Interviewer: The target is a Pseudomonas integrase, or possibly one domain of it. Its site is a largely helical surface, with a loop at the start of the chain.

The target sequence is: MYTLSPLPAQEAIASLKGLFKGKGQLLTLAETCIGQRDELMLHDMPRLLERAHVSPLHLLPVQLSRHGSQAGTCFLRWRRVDRSAMGTATWQAQLLAGHTPDALVPTLHRLEQQRLLFNAKISLLHAIAQLAQSTASKLDVAERTYQKRLSAIVSEAQ

The starting design, a 76-residue minibinder, is: MSKKEKYEEELDYYIKKFLKLSKKAQKFLSKFTSSSDDDDDDDDDDEMREFLLKVLKKLFYYLEKIDKAEEKIEKQ

Folding the sequences together gives this model.
Amino acid sequence: MYTLSPLPAQEAIASLKGLFKGKGQLLTLAETCIGQRDELMLHDMPRLLERAHVSPLHLLPVQLSRHGSQAGTCFLRWRRVDRSAMGTATWQAQLLAGHTPDALVPTLHRLEQQRLLFNAKISLLHAIAQLAQSTASKLDVAERTYQKRLSAIVSEAQ
Amino acid sequence: MSKKEKYEEELDYYIKKFLKLSKKAQKFLSKFTSSSDDDDDDDDDDEMREFLLKVLKKLFYYLEKIDKAEEKIEKQ
Repeated sequence: MYTLSPLPAQEAIASLKGLFKGKGQLLTLAETCIGQRDELMLHDMPRLLERAHVSPLHLLPVQLSRHGSQAGTCFLRWRRVDRSAMGTATWQAQLLAGHTPDALVPTLHRLEQQRLLFNAKISLLHAIAQLAQSTASKLDVAERTYQKRLSAIVSEAQ
Repeated sequence: MSKKEKYEEELDYYIKKFLKLSKKAQKFLSKFTSSSDDDDDDDDDDEMREFLLKVLKKLFYYLEKIDKAEEKIEKQ
């Protein structure tokens, strides 16, 4: 079983404290999360795809594949090789099929666990980055609105 | 029970914990990133943000445990 790239707990916690900071810290948090997400897609995703395709797994009528999403994210998804079906139901059917060799069942289970872990990491990093960016945008709007009011006060005092 | 079986059981435990908590965390995060924030606006959610930080810290703890268990299994 190959490990996914680790997220060091201390660095992750330090980045998350940006949720309680100002615009600059929030943008740094978002950048960090996007960078980690991109590292997972660049390095971990191909390794998992390769692992899911080694002999004798490549002989099964299902495969692990990339599934693109919005905002530059990619997820892992099971697909039938003939492209007739996709999703978790495809993996479930293959695991339960009587023709699936008994020796592959633990491997298929572990691959599904790794797919779920990968997708959850991508989803969390994306969601944290979106929260940080949205909050930074709201802070920017608030500051601009405040400055607009201050400018009006100064003009009226003339 | 062999060392490998022990570490695989540990791995399964932390994967299960991580995935369950990850679903809860993603639901909370979607509330903060909705384009309709004004409709769901509760600006005094400091308690909710503190809870979210605790949840994210726990998620990264589980990830660290998963990584360590995987390393132990590969060394067997």

How do they meet?

Designer: Two binder helices, joined by an acidic loop, lie against the site. All structures and binding effects here are model predictions, so experiments might show something different. Each design adds substitutions to the baseline, the best binder so far.

Interviewer: Take D12E, L29Y and R49I. Binder Asp12 forms a salt bridge with target Arg110 and hydrogen-bonds to Gln113, Leu29 meets target Ala127 and Leu131, and Arg49 meets target Phe20. Is predicted binding weaker?

Designer: Yes, far weaker, so the baseline stays. The binder cannot be placed reliably, leaving no contacts to show which substitution is responsible.

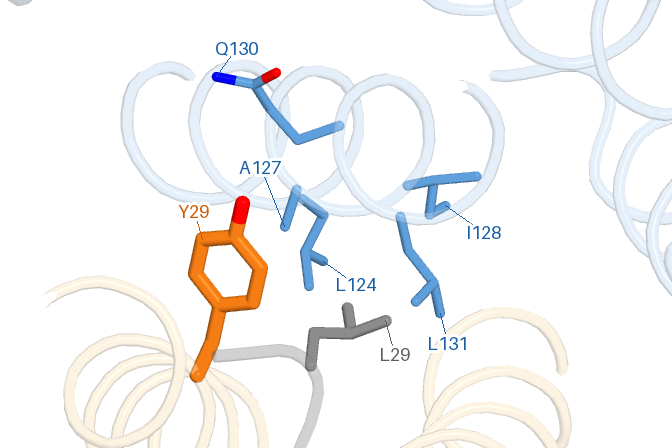
L29Y near target Ala127 and Leu131, with the old side chain gray, the new one orange and target residues blue. The close-ups each come from a single predicted structure, whose polar contacts are dashed; the text goes by what most predictions agree on, which may be fewer bonds.

Interviewer: Binder Phe18 rests on target Leu117, Ala120 and Leu124, while Leu52 grazes target Leu131. With F18L and L52M, would the modelled grip be firmer?

Designer: No, it is predicted to be much less firm, and both are dropped. The binding arrangement becomes uncertain. Leucine may fail to cover the ring's hydrophobic patch, though L52M could contribute.

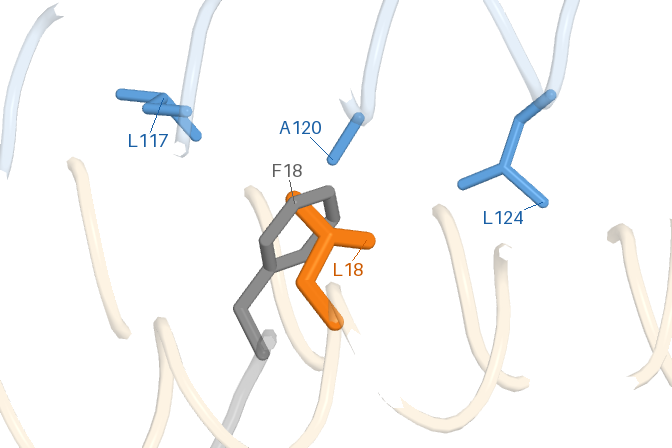
F18L beside target Leu117, Ala120 and Leu124.

Interviewer: Binder Ile66 touches target Leu117, and Asp67 touches target Pro6. Is computed binding worse or better with I66L and D67E?

Designer: Neither, so the baseline stands. Leu66 keeps its predecessor's contact, and Glu67 adds a salt bridge to target Lys121 and a hydrogen bond to the target's Leu7 backbone. Such bonds may only repay the cost of displacing water.

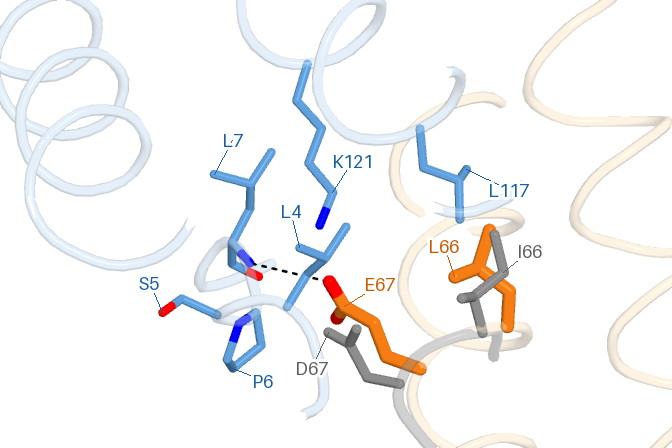
I66L and D67E with target Pro6, Leu7, Leu117 and Lys121.

Interviewer: Next are L29I, S36D and E70Y. Binder Leu29 lies on target Ala127 and Leu131, loop residue Ser36 has no regular partner, and Glu70 touches target Thr3 and hydrogen-bonds to Gln114. Summarise the consequence.

Designer: Enhanced predicted binding, and all three enter the baseline. Ile29 keeps both contacts, Asp36 pairs with target Lys138, and Tyr70 stays on Thr3 without the hydrogen bond. Binder Leu11 loses target Arg110, and Phe18 loses target Leu124. Charge pairing or better packing might explain the gain, but no substitution is isolated.

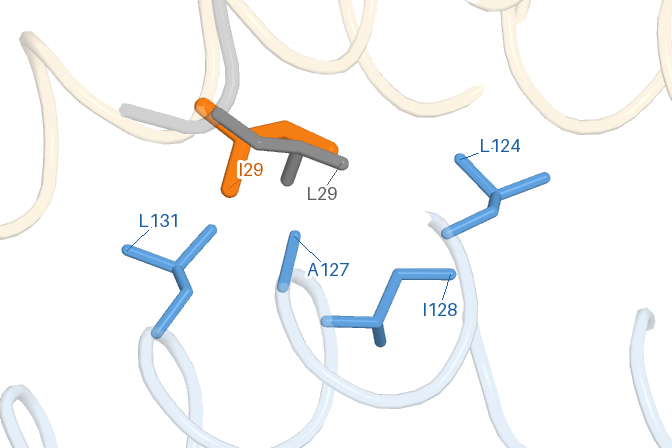
L29I among target Leu124, Ala127, Ile128 and Leu131.

Interviewer: Binder Gln26 now contacts target Ser123, and Arg49 lies against target Leu19 and Phe20. How does binding shift, if at all, with Q26V and R49G?

Designer: It hardly shifts in the predictions, so the pair is set aside. Val26 adds target Leu124, but Gly49 scarcely reaches Phe20, and binder Glu50 and Leu53 lose that ring too. A gain and a loss may cancel.

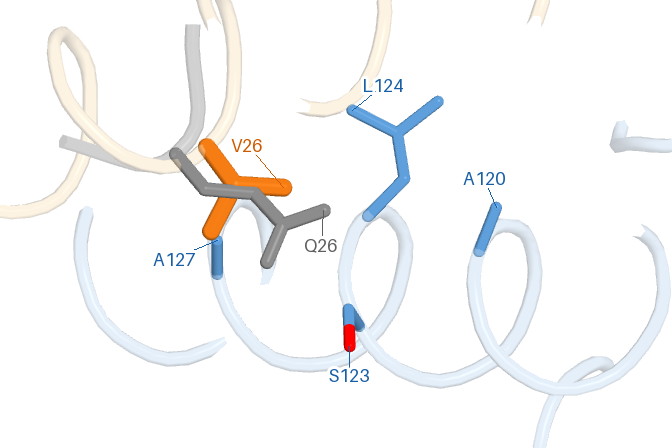
Q26V near target Ser123, Leu124 and Ala127.

Interviewer: Binder Glu50 touches target Phe20, while Glu74 contacts target Met1 and hydrogen-bonds to its backbone. Are E50K and E74D predicted to strengthen or weaken binding?

Designer: Neither; predicted binding stays about the same, as does the baseline. Lys50 still meets Phe20 despite the reversed charge, and Asp74 bonds to target Thr3 instead, plausibly an even trade.

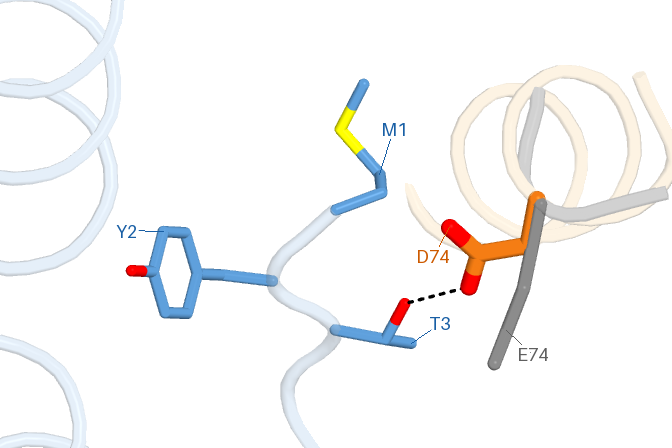
E74D beside target Met1, Tyr2 and Thr3.

Interviewer: Consider D12W, L52Y and E74M. Binder Asp12 bonds to target Arg110 and Gln113, Leu52 touches target Leu19, and Glu74 holds target Met1. Is this expected to be a weaker binder?

Designer: Yes, a far weaker one by prediction, and it is discarded. Trp12 merely leans on Gln113, and Met74 touches Met1 without a hydrogen bond. Tyr52 adds target Phe20 and Leu131, but binder Leu53 loses target Leu16 and Phe20. Both lost polar bonds and crowding could matter.

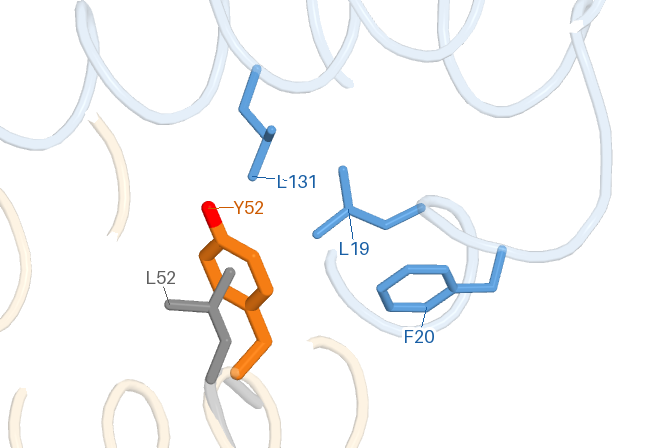
L52Y with target Leu19, Phe20 and Leu131.

Interviewer: In the binder's first helix, Ser22 just brushes target Ala120, and Gln26 meets target Ser123. Would S22Q with Q26V hold the target more firmly?

Designer: Yes, more firmly in the model, and both join the baseline. The longer Gln22 rests on Ala120 and hydrogen-bonds to its backbone, while Val26 sets a nonpolar side chain against target Leu124 and Ala127. Q26V brings no net gain alongside R49G, but that pairing cannot tell us how to divide the credit here.

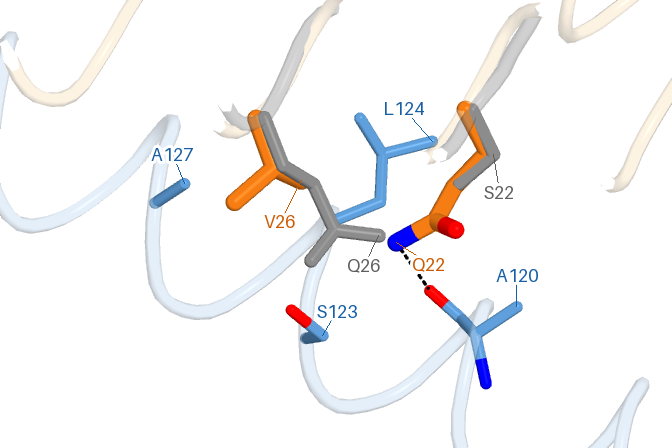
S22Q and Q26V facing target Ala120, Ser123, Leu124 and Ala127.

Interviewer: Binder Asp12 still bonds to target Arg110 and Gln113, and Phe18 covers target Leu117 and Ala120. Is binding worse or better with D12W and F18V?

Designer: Far worse, as computed, so neither is kept. Trp12 touches target His109 and Gln113 without either bond, and Val18 reaches only Leu117. Binder Gln22 loses its hydrogen bond and Val26 its packing. Binder Glu8 picks up target Arg110, apparently too little compensation.

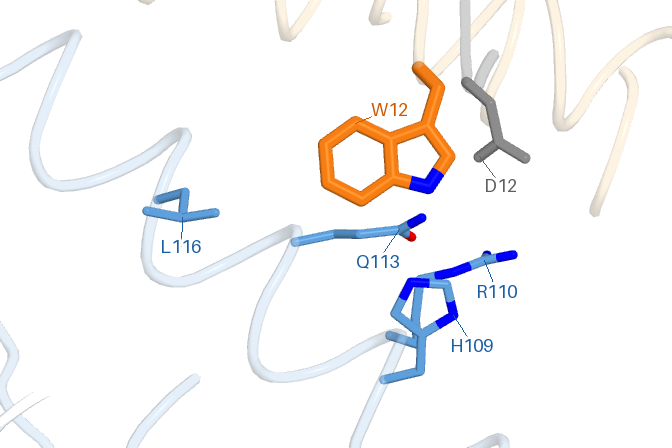
D12W near target His109, Arg110 and Gln113.

Interviewer: D12K, I66H and D67Q replace that same aspartate, along with Ile66 on target Leu117 and Asp67 on target Pro6. Sum up their effect.

Designer: Greatly reduced predicted binding, and the baseline holds. All three new residues make only glancing contact. Lys12 puts a positive charge near target Arg110, and His66 offers a more polar surface to a leucine, both plausible penalties.

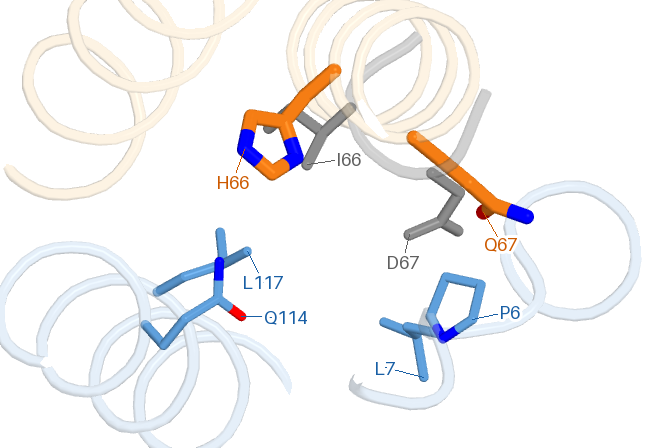
I66H and D67Q with target Pro6, Leu7, Gln114 and Leu117.

Interviewer: In the binder's second helix, Leu63 lies against target Lys121 and Glu64 skims target Ala9. Does binding shift with L63F and E64D?

Designer: It shifts sharply downward in the prediction, so both are dropped. Phe63 touches target Lys121 and Leu125, while Asp64 has no lasting contact. The binder moves, and its Asp12 loses both bonds. The larger ring may lever the helices out of position.

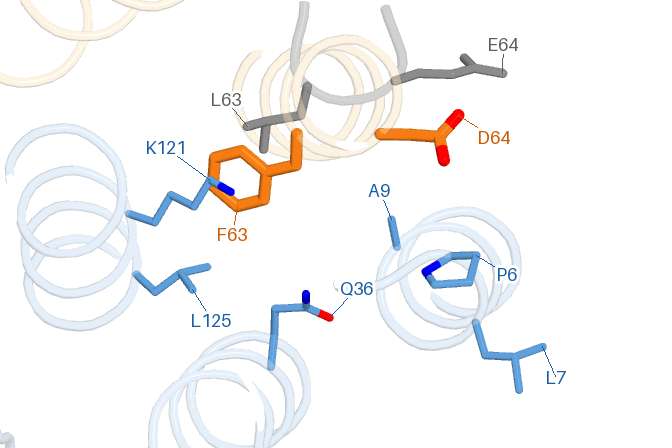
L63F and E64D near target Ala9, Lys121 and Leu125.

Interviewer: Binder Arg49 rests on target Phe20, and Leu59 on target Leu124. Are R49G and L59A predicted to strengthen or weaken binding?

Designer: Predicted to weaken it, leaving the baseline in place. Both smaller residues only graze their partners, the binder shifts, and its Gln22 hydrogen-bonds to target Ser123 instead of Ala120. Lost packing is a likely cause, and glycine may also loosen the helix.

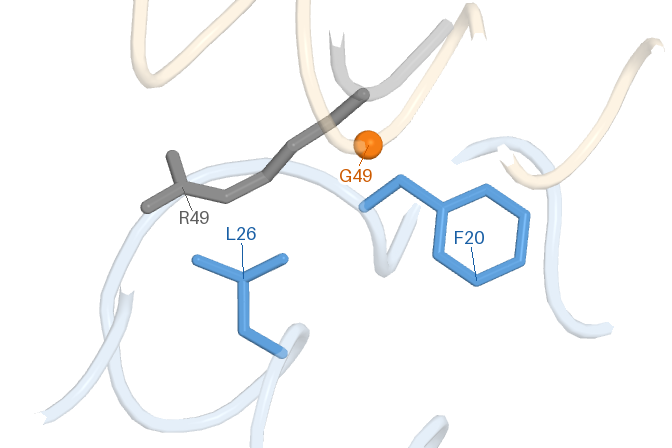
R49G near target Phe20 and Leu26, with the old binder laid onto the new pose.

Interviewer: Binder Ile15 touches target Gln113 and Leu117, while Tyr61 has no consistent partner. Do I15V and Y61R make a weaker binder?

Designer: Not weaker, just about equivalent by prediction, and neither is adopted. Val15 keeps both contacts and Arg61 gains none, suggesting that position 15 can spare one carbon.

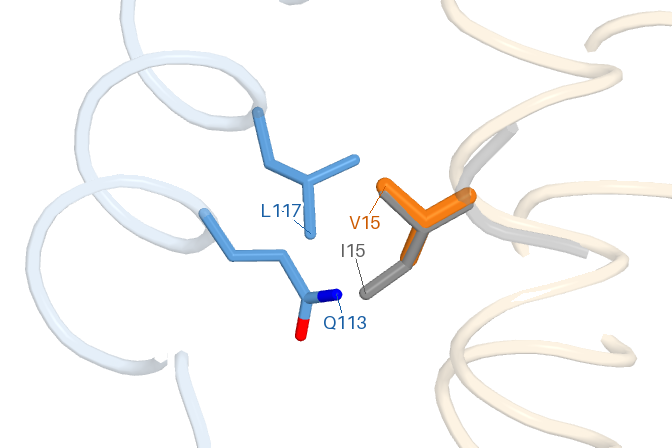
I15V beside target Gln113 and Leu117.

Interviewer: Suppose I15V, at those same contacts, comes with K68E, where binder Lys68 has no stable hold on the target. Would the grip be firmer?

Designer: No, it is modelled as about as firm as before, so nothing carries forward. Val15 again keeps its partners, and Glu68 stays unengaged, which probably explains why the charge reversal matters so little.

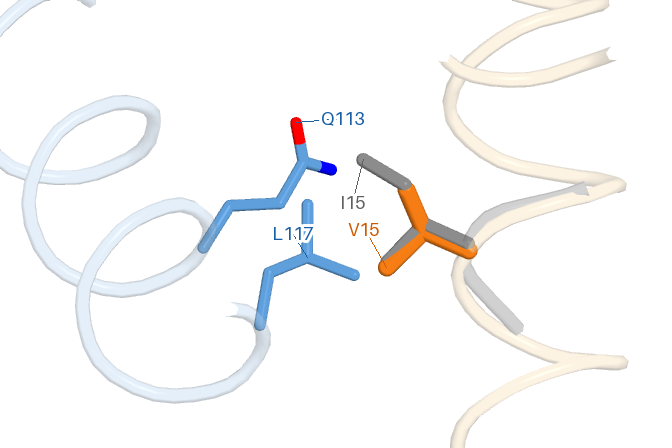
I15V with target Gln113 and Leu117.

Interviewer: Binder Phe18 sits on target Leu117 and Ala120, and Val26 on target Leu124 and Ala127. Is binding worse or better with F18D and V26M?

Designer: Predicted binding is far worse, and both are rejected. No dependable arrangement emerges, so contacts cannot explain it. A charge on that hydrophobic patch is probably costly, although methionine may also fit poorly.

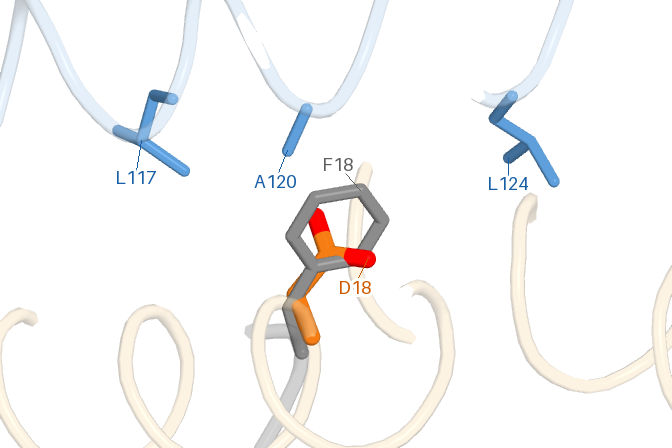
F18D near target Leu117, Ala120 and Leu124, with the variant laid onto the earlier design's pose.

Interviewer: K16A and A25G alter the binder's first helix, and S34R its loop. None of the old residues steadily contacts the target. What is the consequence, in brief?

Designer: Essentially unaltered predicted binding, and the baseline stays. The new residues find no regular partners either. Binder Val26 and Phe60 gain contacts, without evident benefit.

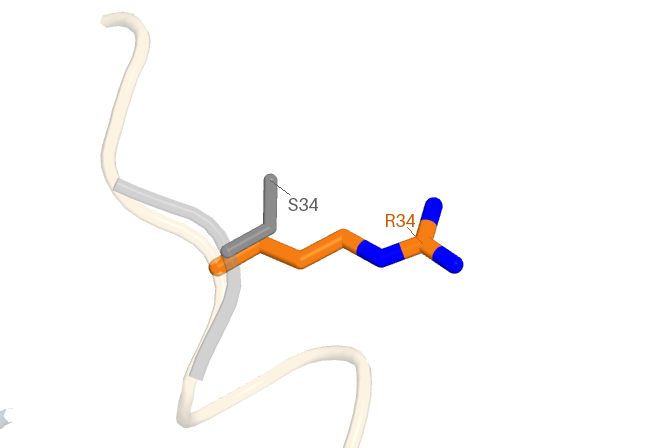
S34R, with no target residue close enough to be drawn.

Interviewer: Binder Val26 meets target Leu124 and Ala127, and Leu56 meets target Leu16 and Ile128. Which way, if any, does binding shift with V26R and L56F?

Designer: Downward, in the model, so neither stays. Phe56 adds target Leu19 and Leu124, but Arg26 only brushes target Ser123, and binder Thr33 loses its backbone hydrogen bond to target Ser134. Putting a long, charged side chain at a nonpolar spot may outweigh the ring's extra contacts.

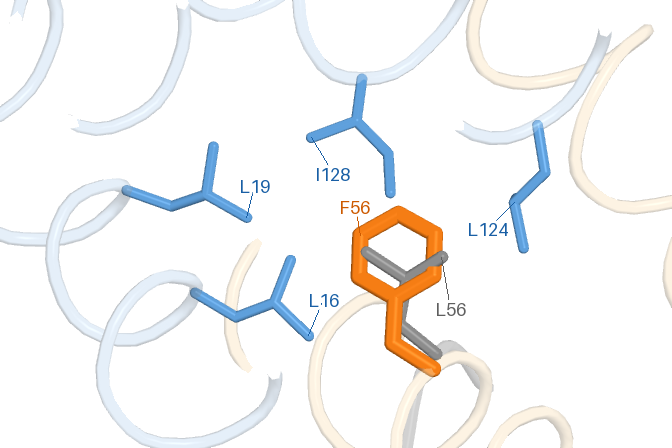
L56F among target Leu16, Leu19, Leu124 and Ile128.

Interviewer: Which design comes out best overall?

Designer: The one carrying S22Q, Q26V, L29I, S36D and E70Y. It is predicted to bind better than the start, with a confidently modelled interface.

Its sequence is: MSKKEKYEEELDYYIKKFLKLQKKAVKFISKFTSSDDDDDDDDDDDEMREFLLKVLKKLFYYLEKIDKAYEKIEKQ

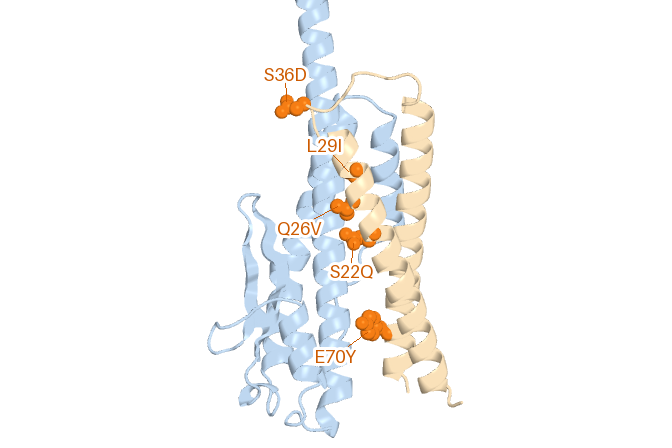
The whole final complex, with the target pale blue, the binder pale orange and side chains that differ from the start as orange spheres.

Interviewer: What does this target want from a binder?

Designer: The predictions favor a well-fitted hydrophobic face with a few polar anchors. On the binder's first helix, that means Asp12 for target Arg110 and Gln113, isoleucine or valine at 15, aromatic Phe18 over target Leu117 and Ala120, and Gln22 reaching the target's Ala120 backbone. Compact, nonpolar Val26 and Ile29 follow target Leu124, Ala127 and Leu131.

On the second helix, they favor Arg49 against target Phe20, leucines at 52, 53, 56, 59 and 63, Phe60 against target Leu7, Ala12 and Leu16, an aliphatic residue at 66, and Tyr70 on target Met1 and Thr3. Binder Asp36 is retained, though its salt bridge is absent from the final interface.

They disfavor designs that replace binder Asp12 or Phe18, enlarge Leu63, trim positions 49 and 59 together, or combine Arg26 with Phe56. Because the substitutions come in groups, each position's role remains an inference. Overall, the predictions favor preserving the anchors and the hydrophobic fit over simply adding contacts.